The surface this binder covered on its target, a bacterial cytochrome c domain-containing protein, had two parts. One was a helical stretch of mostly small side chains around a methionine. The other was made of loops rich in proline, alanine and methionine, with a few polar groups among them.

The target sequence was: MRLPLAFLLLALVPGTSYAANPGKGGSLYAMHCASCHGTSGTSVMPGAPSFARGERLMQPDAQLLSSINAGKNAMPAYRGVLNDQDILDVIAHLRTLN

The starting design, a three-helix minibinder of 81 residues, was: QYIIAEFVREAIENGEDPEELREALENLVRLHKERLREVLAERAENGGEEDPETEEIIAYLKEFIEIHQDNLEVLEELLSQ

Folding the sequences together gives this model.
């Protein structure tokens, strides 16, 4: 007697990668974020955190994703401009700046 | 006291596509204006009296809008060369 564990294969083709891509995140950061946060993460504007100093990075990626989607303080909401995978790619890049 | 023109010049020197840069800057202006409207509407719903933190956010948003508009002007000047 056998139990075939034919795992079902929710053969989904997820449209997202399992890991964020910091190379793509760097390009998105340069285009959408660096004018305020600085190319190297040293902010050029007083209301924008400096990622080179680790500001705002001591929190989970899900919290950062939520903040970037919804906006916070003087930072606008990026929902509708960058999708969740784009934002996760940016976050991976941010974590390389300090 | 920020060196606004350096962002645009550095981006072009690093090979960024000028039309994509223009579109990104136009989006930044639009998004910051939308955020400013949201913050102002929220202040009005709270009776119009605001704490210093909210007023600081409003001031930053107005400054960011001007800076992004100045960046667009610098970009146009560089492209006219």
């Amino acid at each position: 007697m056998r139990l075939p564990l034919a795992f079902l294969l929710l053969a989904l083709v997820p449209g997202t990668s399992y890991a964020a891509n910091p190379g793509k995140g760097g390009s998105l950061y340069a285009m959408h974020c660096a004018s305020c946060h600085g190319t190297s993460g040293t902010s050029v504007m007083p209301g924008a955190p400096s990622f080179a100093r680790g500001e705002r990075l001591m929190q989970p990626d899900a919290q950062l994703l939520s903040s970037i989607n919804a906006g916070k303080n003087a930072m606008p909401a990026y929902r509708g401009v960058l999708n969740d995978q784009d934002i996760l790619d940016v976050i991976a890049h941010l974590r390389t700046l300090n | 006291q920020y060196i606004i023109a350096e962002f645009v010049r550095e981006a072009i020197e690093n090979g960024e596509d000028p039309e994509e840069l223009r579109e990104a800057l136009e989006n930044l202006v639009r998004l910051h204006k939308e955020r400013l409207r949201e913050v102002l509407a929220e202040r009005a719903e709270n009776g119009g009296e605001e704490d210093p933190e909210t007023e600081e956010i409003i001031a930053y948003l107005k400054e960011f809008i001007e800076i992004h508009q100045d960046n667009l002007e610098v970009l146009e000047e560089l492209l006219s060369q």

On the binder's first helix, F7 lay against target A34 and S35. On its second, A24 met target M31, L31 and H32 gathered around target P76, and R35 hydrogen-bonded to the backbone of target N73. Its third helix covered the target loops around M45 and A74.

Every structure and outcome here was computed, so each verdict came from a prediction and none from an experiment. Each step made one or more swaps in the parent sequence, meaning the best design up to that point.

## Step 1: L61I

Swapping L61 for isoleucine in the binder's third helix improved predicted binding. Both side chains rested against target A74, while binder L28 gained a contact with target Y78. Isoleucine branches closer to the backbone than leucine, and that shape may have seated the helices better against the loop. L61I was carried forward.

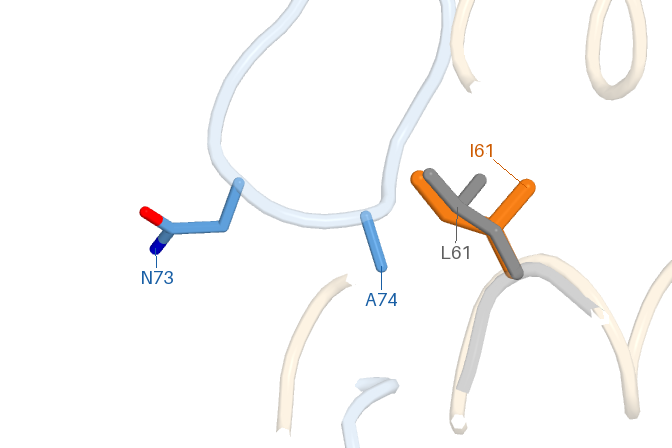
L61I is shown beside target N73 and A74, with the old side chain gray, the new one orange and the target's residues blue. In every panel, a dashed line is a polar contact in that particular model; only those that persist from model to model count as bonds in the text.

## Step 2: F7Y and L21V

With F7Y in the first helix and L21V in the second, the design was predicted to bind worse. Tyrosine kept the contacts with target A34 and S35 and added a hydrogen bond to the backbone of A30. Valine, however, only grazed target M31, where leucine had packed. That loss may have outweighed the new bond, but the two effects could not be separated, and neither swap was kept.

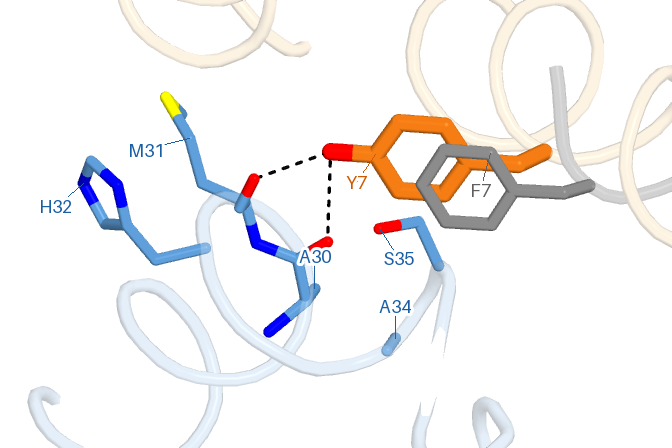
F7Y is shown with target A30, M31, H32, A34 and S35.

## Step 3: H68F

H68F, in the third helix, gave a poorer predicted binder. Histidine had brushed target S35 and C36. Phenylalanine packed against C36, but binder L28 lost its contact with target Y78, so the larger ring may have gained local contact at the expense of the wider fit. The parent sequence stood.

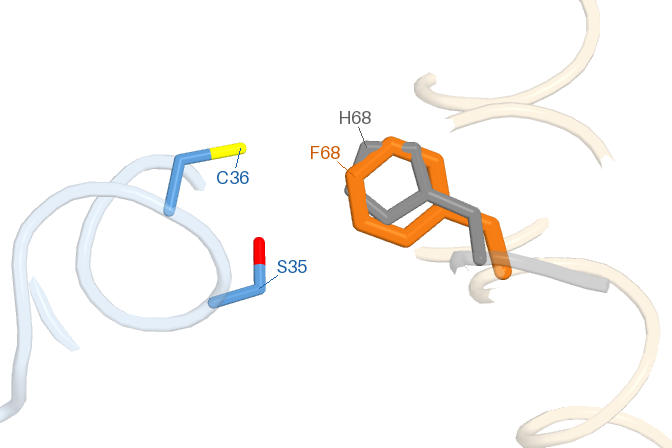
H68F appears beside target S35 and C36.

## Step 4: A11V and E45A

A11V in the first helix came with E45A in the second, and the pair ranked better. Valine just reached target A30 and M31, where alanine had made no lasting contact. Binder position 45 had no stable partner on the target before or after. Elsewhere, binder F7 picked up target T39, and binder E16 packed against and hydrogen-bonded to target S27. The new contacts suggested a better seated first helix, though neither swap was tested alone. Both entered the parent sequence.

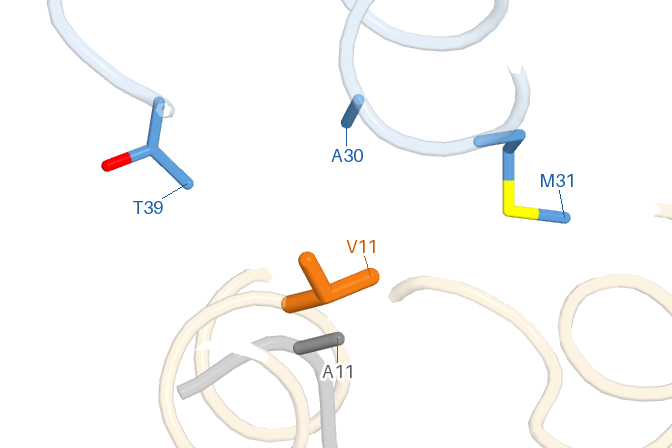
A11V is shown with target A30, M31 and T39.

## Step 5: D17W

Placing tryptophan at D17, in the loop after the binder's first helix, reduced predicted binding. Aspartate had lightly touched target M31, whereas tryptophan found no consistent contact. Binder F7 also lost target T39, and binder E63 lost target M45. The bulky ring perhaps disturbed the fit while offering nothing in return, and it was dropped.

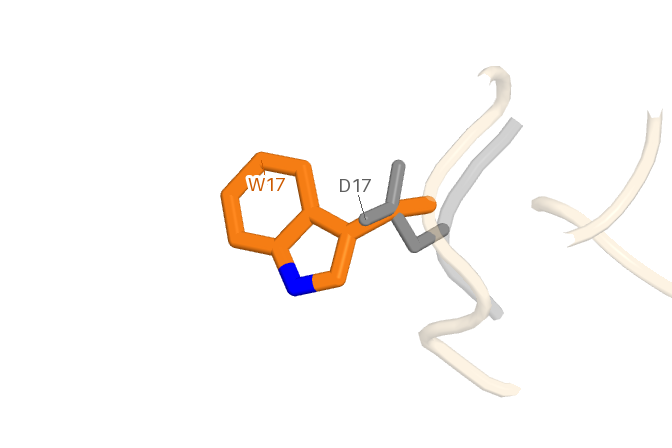
D17W is shown with no target residue near enough to draw.

## Step 6: F7M

F7M, in the first helix, made a far better predicted binder. Methionine held on to target A34 and S35 but gave up the ring's contact with T39. Around it, binder E6 replaced E10 as the hydrogen-bond partner of target T39, binder E10 settled against target A30, and binder V11 packed against target M31. Binder E16 lost its hydrogen bond to target S27.

A slender, flexible side chain probably suited these small target residues better than a rigid ring, letting its neighbours find new partners. F7M joined the parent sequence.

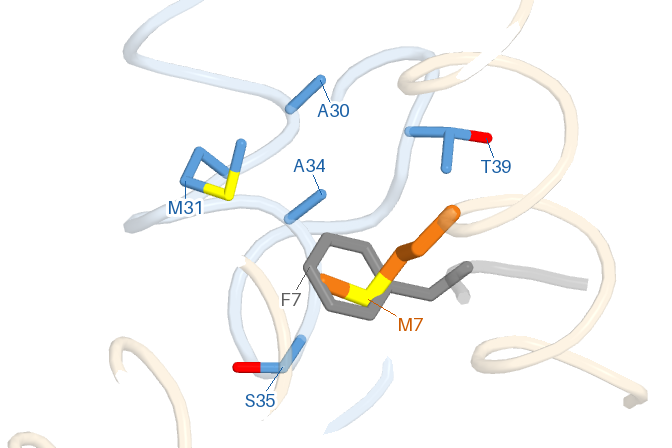
F7M is shown with target A30, M31, A34, S35 and T39, the old binder laid onto the new pose.

## Step 7: I3N

Near the start of the first helix, I3N was predicted to impair binding severely. Isoleucine had only skimmed target A34, S35, G38, T39 and V44, and asparagine held none of them. Binder Y2 moved against target A34 and S35, while binder M7 traded target S35 for A30 and binder E6 lost its bond to target T39. Light contacts from a hydrophobic residue apparently helped position the helix. I3 stayed.

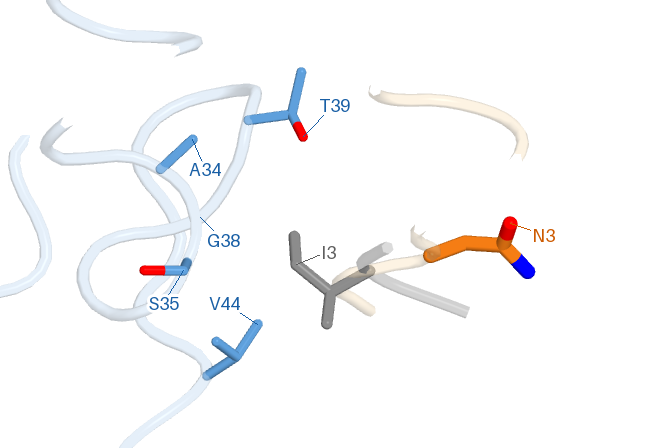
I3N appears with target A34, S35, G38, T39 and V44.

## Step 8: M7F and E26R

Combining M7F with E26R in the second helix greatly reduced predicted binding. Phenylalanine again reached target T39 as well as A34 and S35, and the earlier arrangement returned: binder E10 took the T39 hydrogen bond from binder E6, and binder V11 no longer packed against target M31. Neither residue at binder position 26 engaged the target steadily. Given step 6, the ring was the likelier cause. Both swaps were discarded.

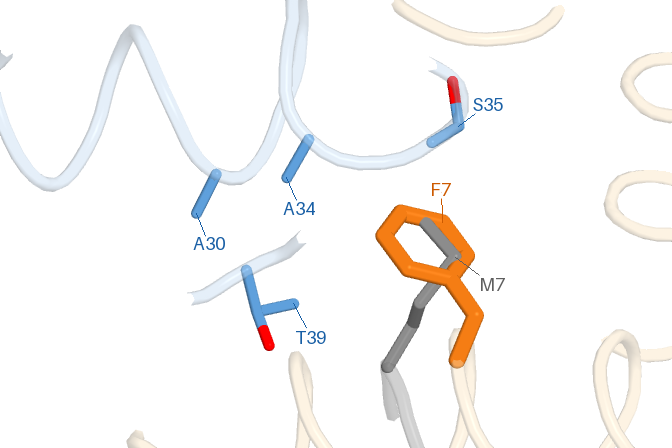
M7F is shown with target A30, A34, S35 and T39, the old binder laid onto the new pose.

## Step 9: E6P

With E6P in the first helix, the design ranked far worse. Glutamate's hydrogen bond to target T39 vanished, and proline made no stable contact in its place. Binder M7, E10 and V11 also lost their packing against target A34, A30 and M31, respectively. Proline lacks a backbone amide hydrogen, so it may have strained the helix too. The swap was set aside.

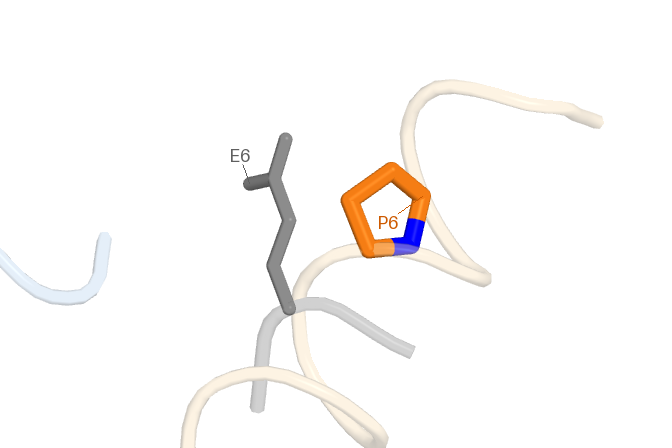
E6P is shown with the old binder laid onto the new pose and no target residue near enough to draw.

## Step 10: I57E

I57E, in the third helix, yielded a much poorer predicted binder. Isoleucine had covered target N73 and A74, but glutamate kept only N73. Alanine's methyl group offers nothing to a charge, so the cost plausibly came from losing hydrophobic cover and partly burying a carboxylate. The parent sequence kept I57.

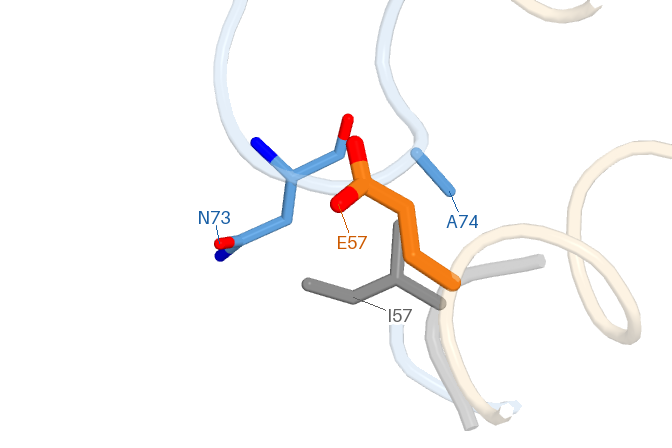
I57E appears beside target N73 and A74.

## Step 11: N14L

After N14L, late in the first helix, predicted binding was sharply reduced. Asparagine had rested against target S27, whereas leucine only grazed A30. The hydrogen bond to target T39 passed from binder E6 to E10, and binder V11 shifted from target M31 to A30. A compact polar residue seemed to suit the spot beside that serine better, and N14 remained.

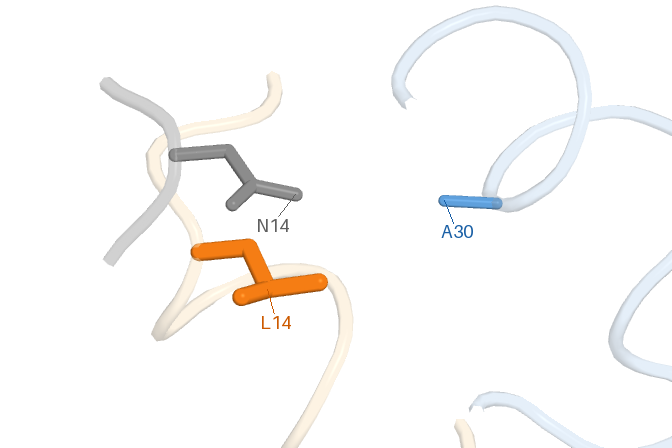
N14L is shown with target A30, the old binder laid onto the new pose.

## Step 12: M7Y

Tyrosine in place of binder M7 was predicted to impair binding. It retained target A34 and S35, added T39 and hydrogen-bonded to the backbone of A30. Yet binder E6, E10 and V11 lost the contacts they had gained with methionine. Like phenylalanine, tyrosine touched more of the target itself but seemed to leave its neighbours less well placed. Methionine stayed.

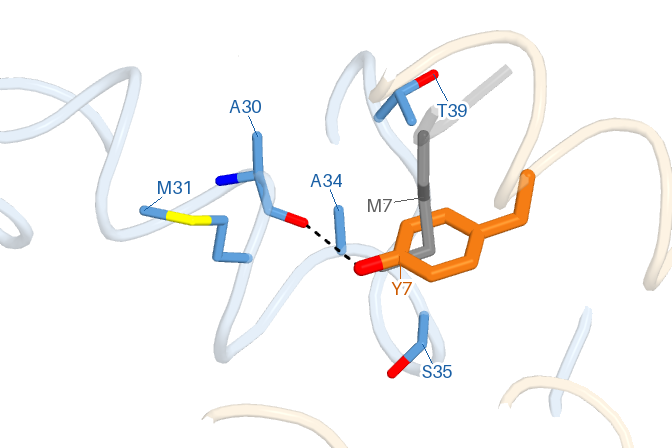
M7Y appears with target A30, M31, A34, S35 and T39.

## Step 13: E6D

Shortening binder E6 to aspartate gave a design predicted to bind far worse. The charge was the same, but aspartate made no lasting contact, and binder E10 left target A30 to take over the hydrogen bond to T39. The position appeared to depend on glutamate's reach, and the swap was not kept.

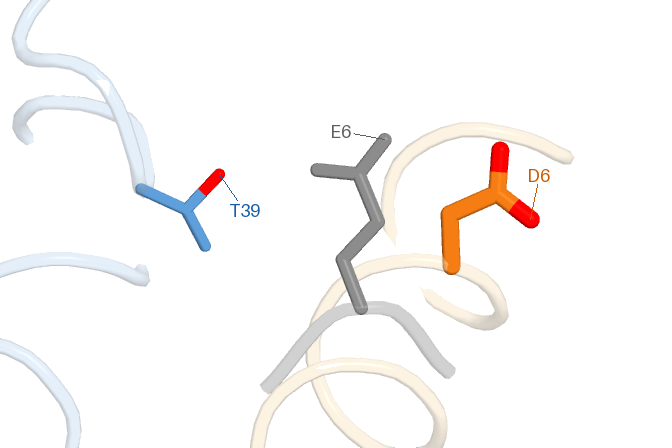
E6D is shown beside target T39.

## Step 14: E6G

E6G, which removed that side chain altogether, ranked far worse than the parent sequence. Glycine had no steady hold on the target, and target T39 again bonded to binder E10. Glycine can loosen a helix, but the simplest explanation covering proline, aspartate and glycine was the missing hydrogen bond from position 6. Glutamate was retained.

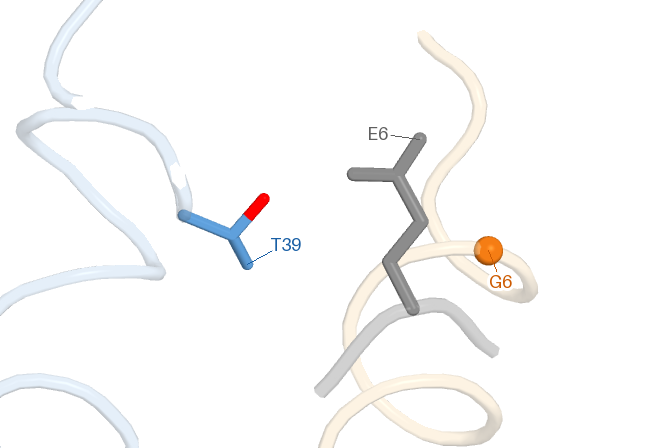
E6G is shown beside target T39.

## Step 15: L31F

In the binder's second helix, L31F greatly reduced predicted binding. Leucine had nestled among target P76, Y78 and V81. The variant could not be placed reliably on the target, so there were no new contacts to explain the result. The ring may simply have been too large for the site. L31 stayed.

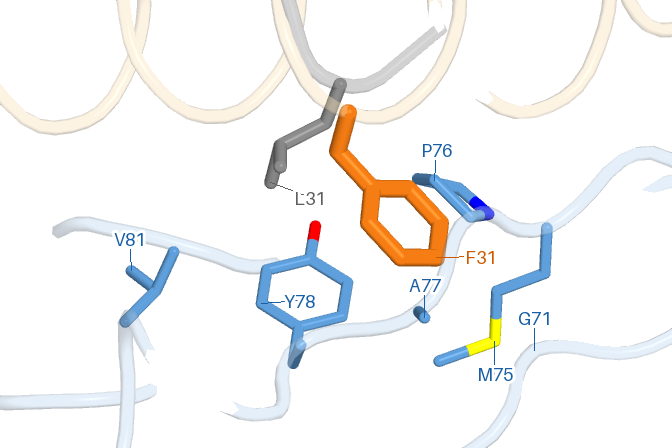
L31F is shown with target G71, M75, P76, A77, Y78 and V81, the variant laid onto the earlier design's pose.

## Step 16: F64M and H68M

Together, F64M and H68M in the third helix left predicted binding essentially unchanged. Methionine at binder position 64 kept target M45 and A74 but lost P46, which binder E63 picked up. At binder position 68, faint contacts with target S35, C36 and M45 gave way to packing against M45. Gains and losses may have balanced, and the parent sequence stood.

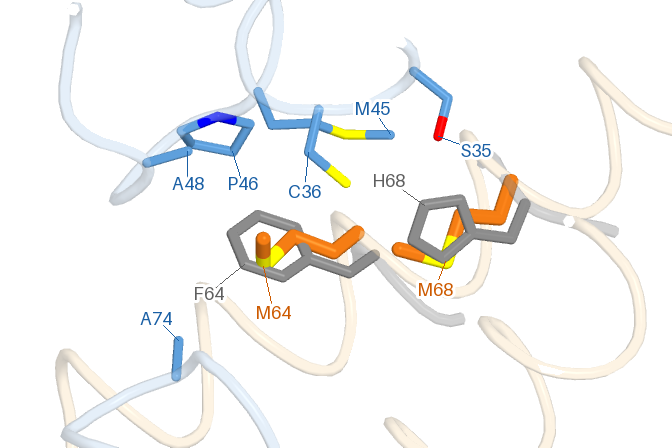
F64M and H68M appear with target S35, C36, M45, P46, A48 and A74.

## The overall design and what the predictions favored

The best design was the one from step 6. It carried F7M, A11V, E45A and L61I, and was predicted to bind far better than the start, with a confidently modelled interface.

Its sequence was: QYIIAEMVREVIENGEDPEELREALENLVRLHKERLREVLAERAANGGEEDPETEEIIAYIKEFIEIHQDNLEVLEELLSQ

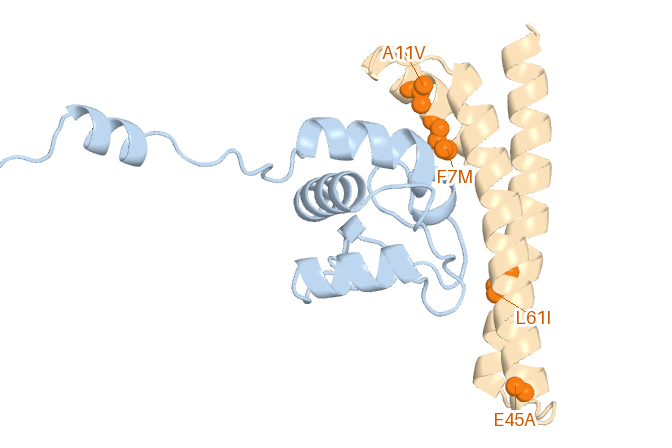
The whole final complex is shown with the target pale blue, the binder pale orange and the side chains that differ from the start as orange spheres.

Along the target's helical stretch and the loop after it, the predictions favored a first helix whose residues worked together: hydrophobic I3, a glutamate at position 6 long enough to reach target T39, flexible M7 over target A34 and S35, and polar N14 beside target S27. Binder V11, E16, E20, L21 and A24 surrounded target M31.

Over the other loops, they favored aliphatic side chains of matching shape, with binder L31 against target P76, Y78 and V81, and binder I57 and I61 over target A74. Binder H32, R35, Y60 and I67 also carried this part of the interface, although they were never varied. Binder positions 64 and 68 tolerated a pair of methionines beside target M45.

The predictions disfavored aromatic rings at binder positions 7, 17 and 31, phenylalanine at 68, asparagine at 3, leucine at 14, a negative charge at 57, and proline or a shorter side chain at 6. Above all, they favored side chains that left their neighbours well placed, even over ones that made more contacts of their own.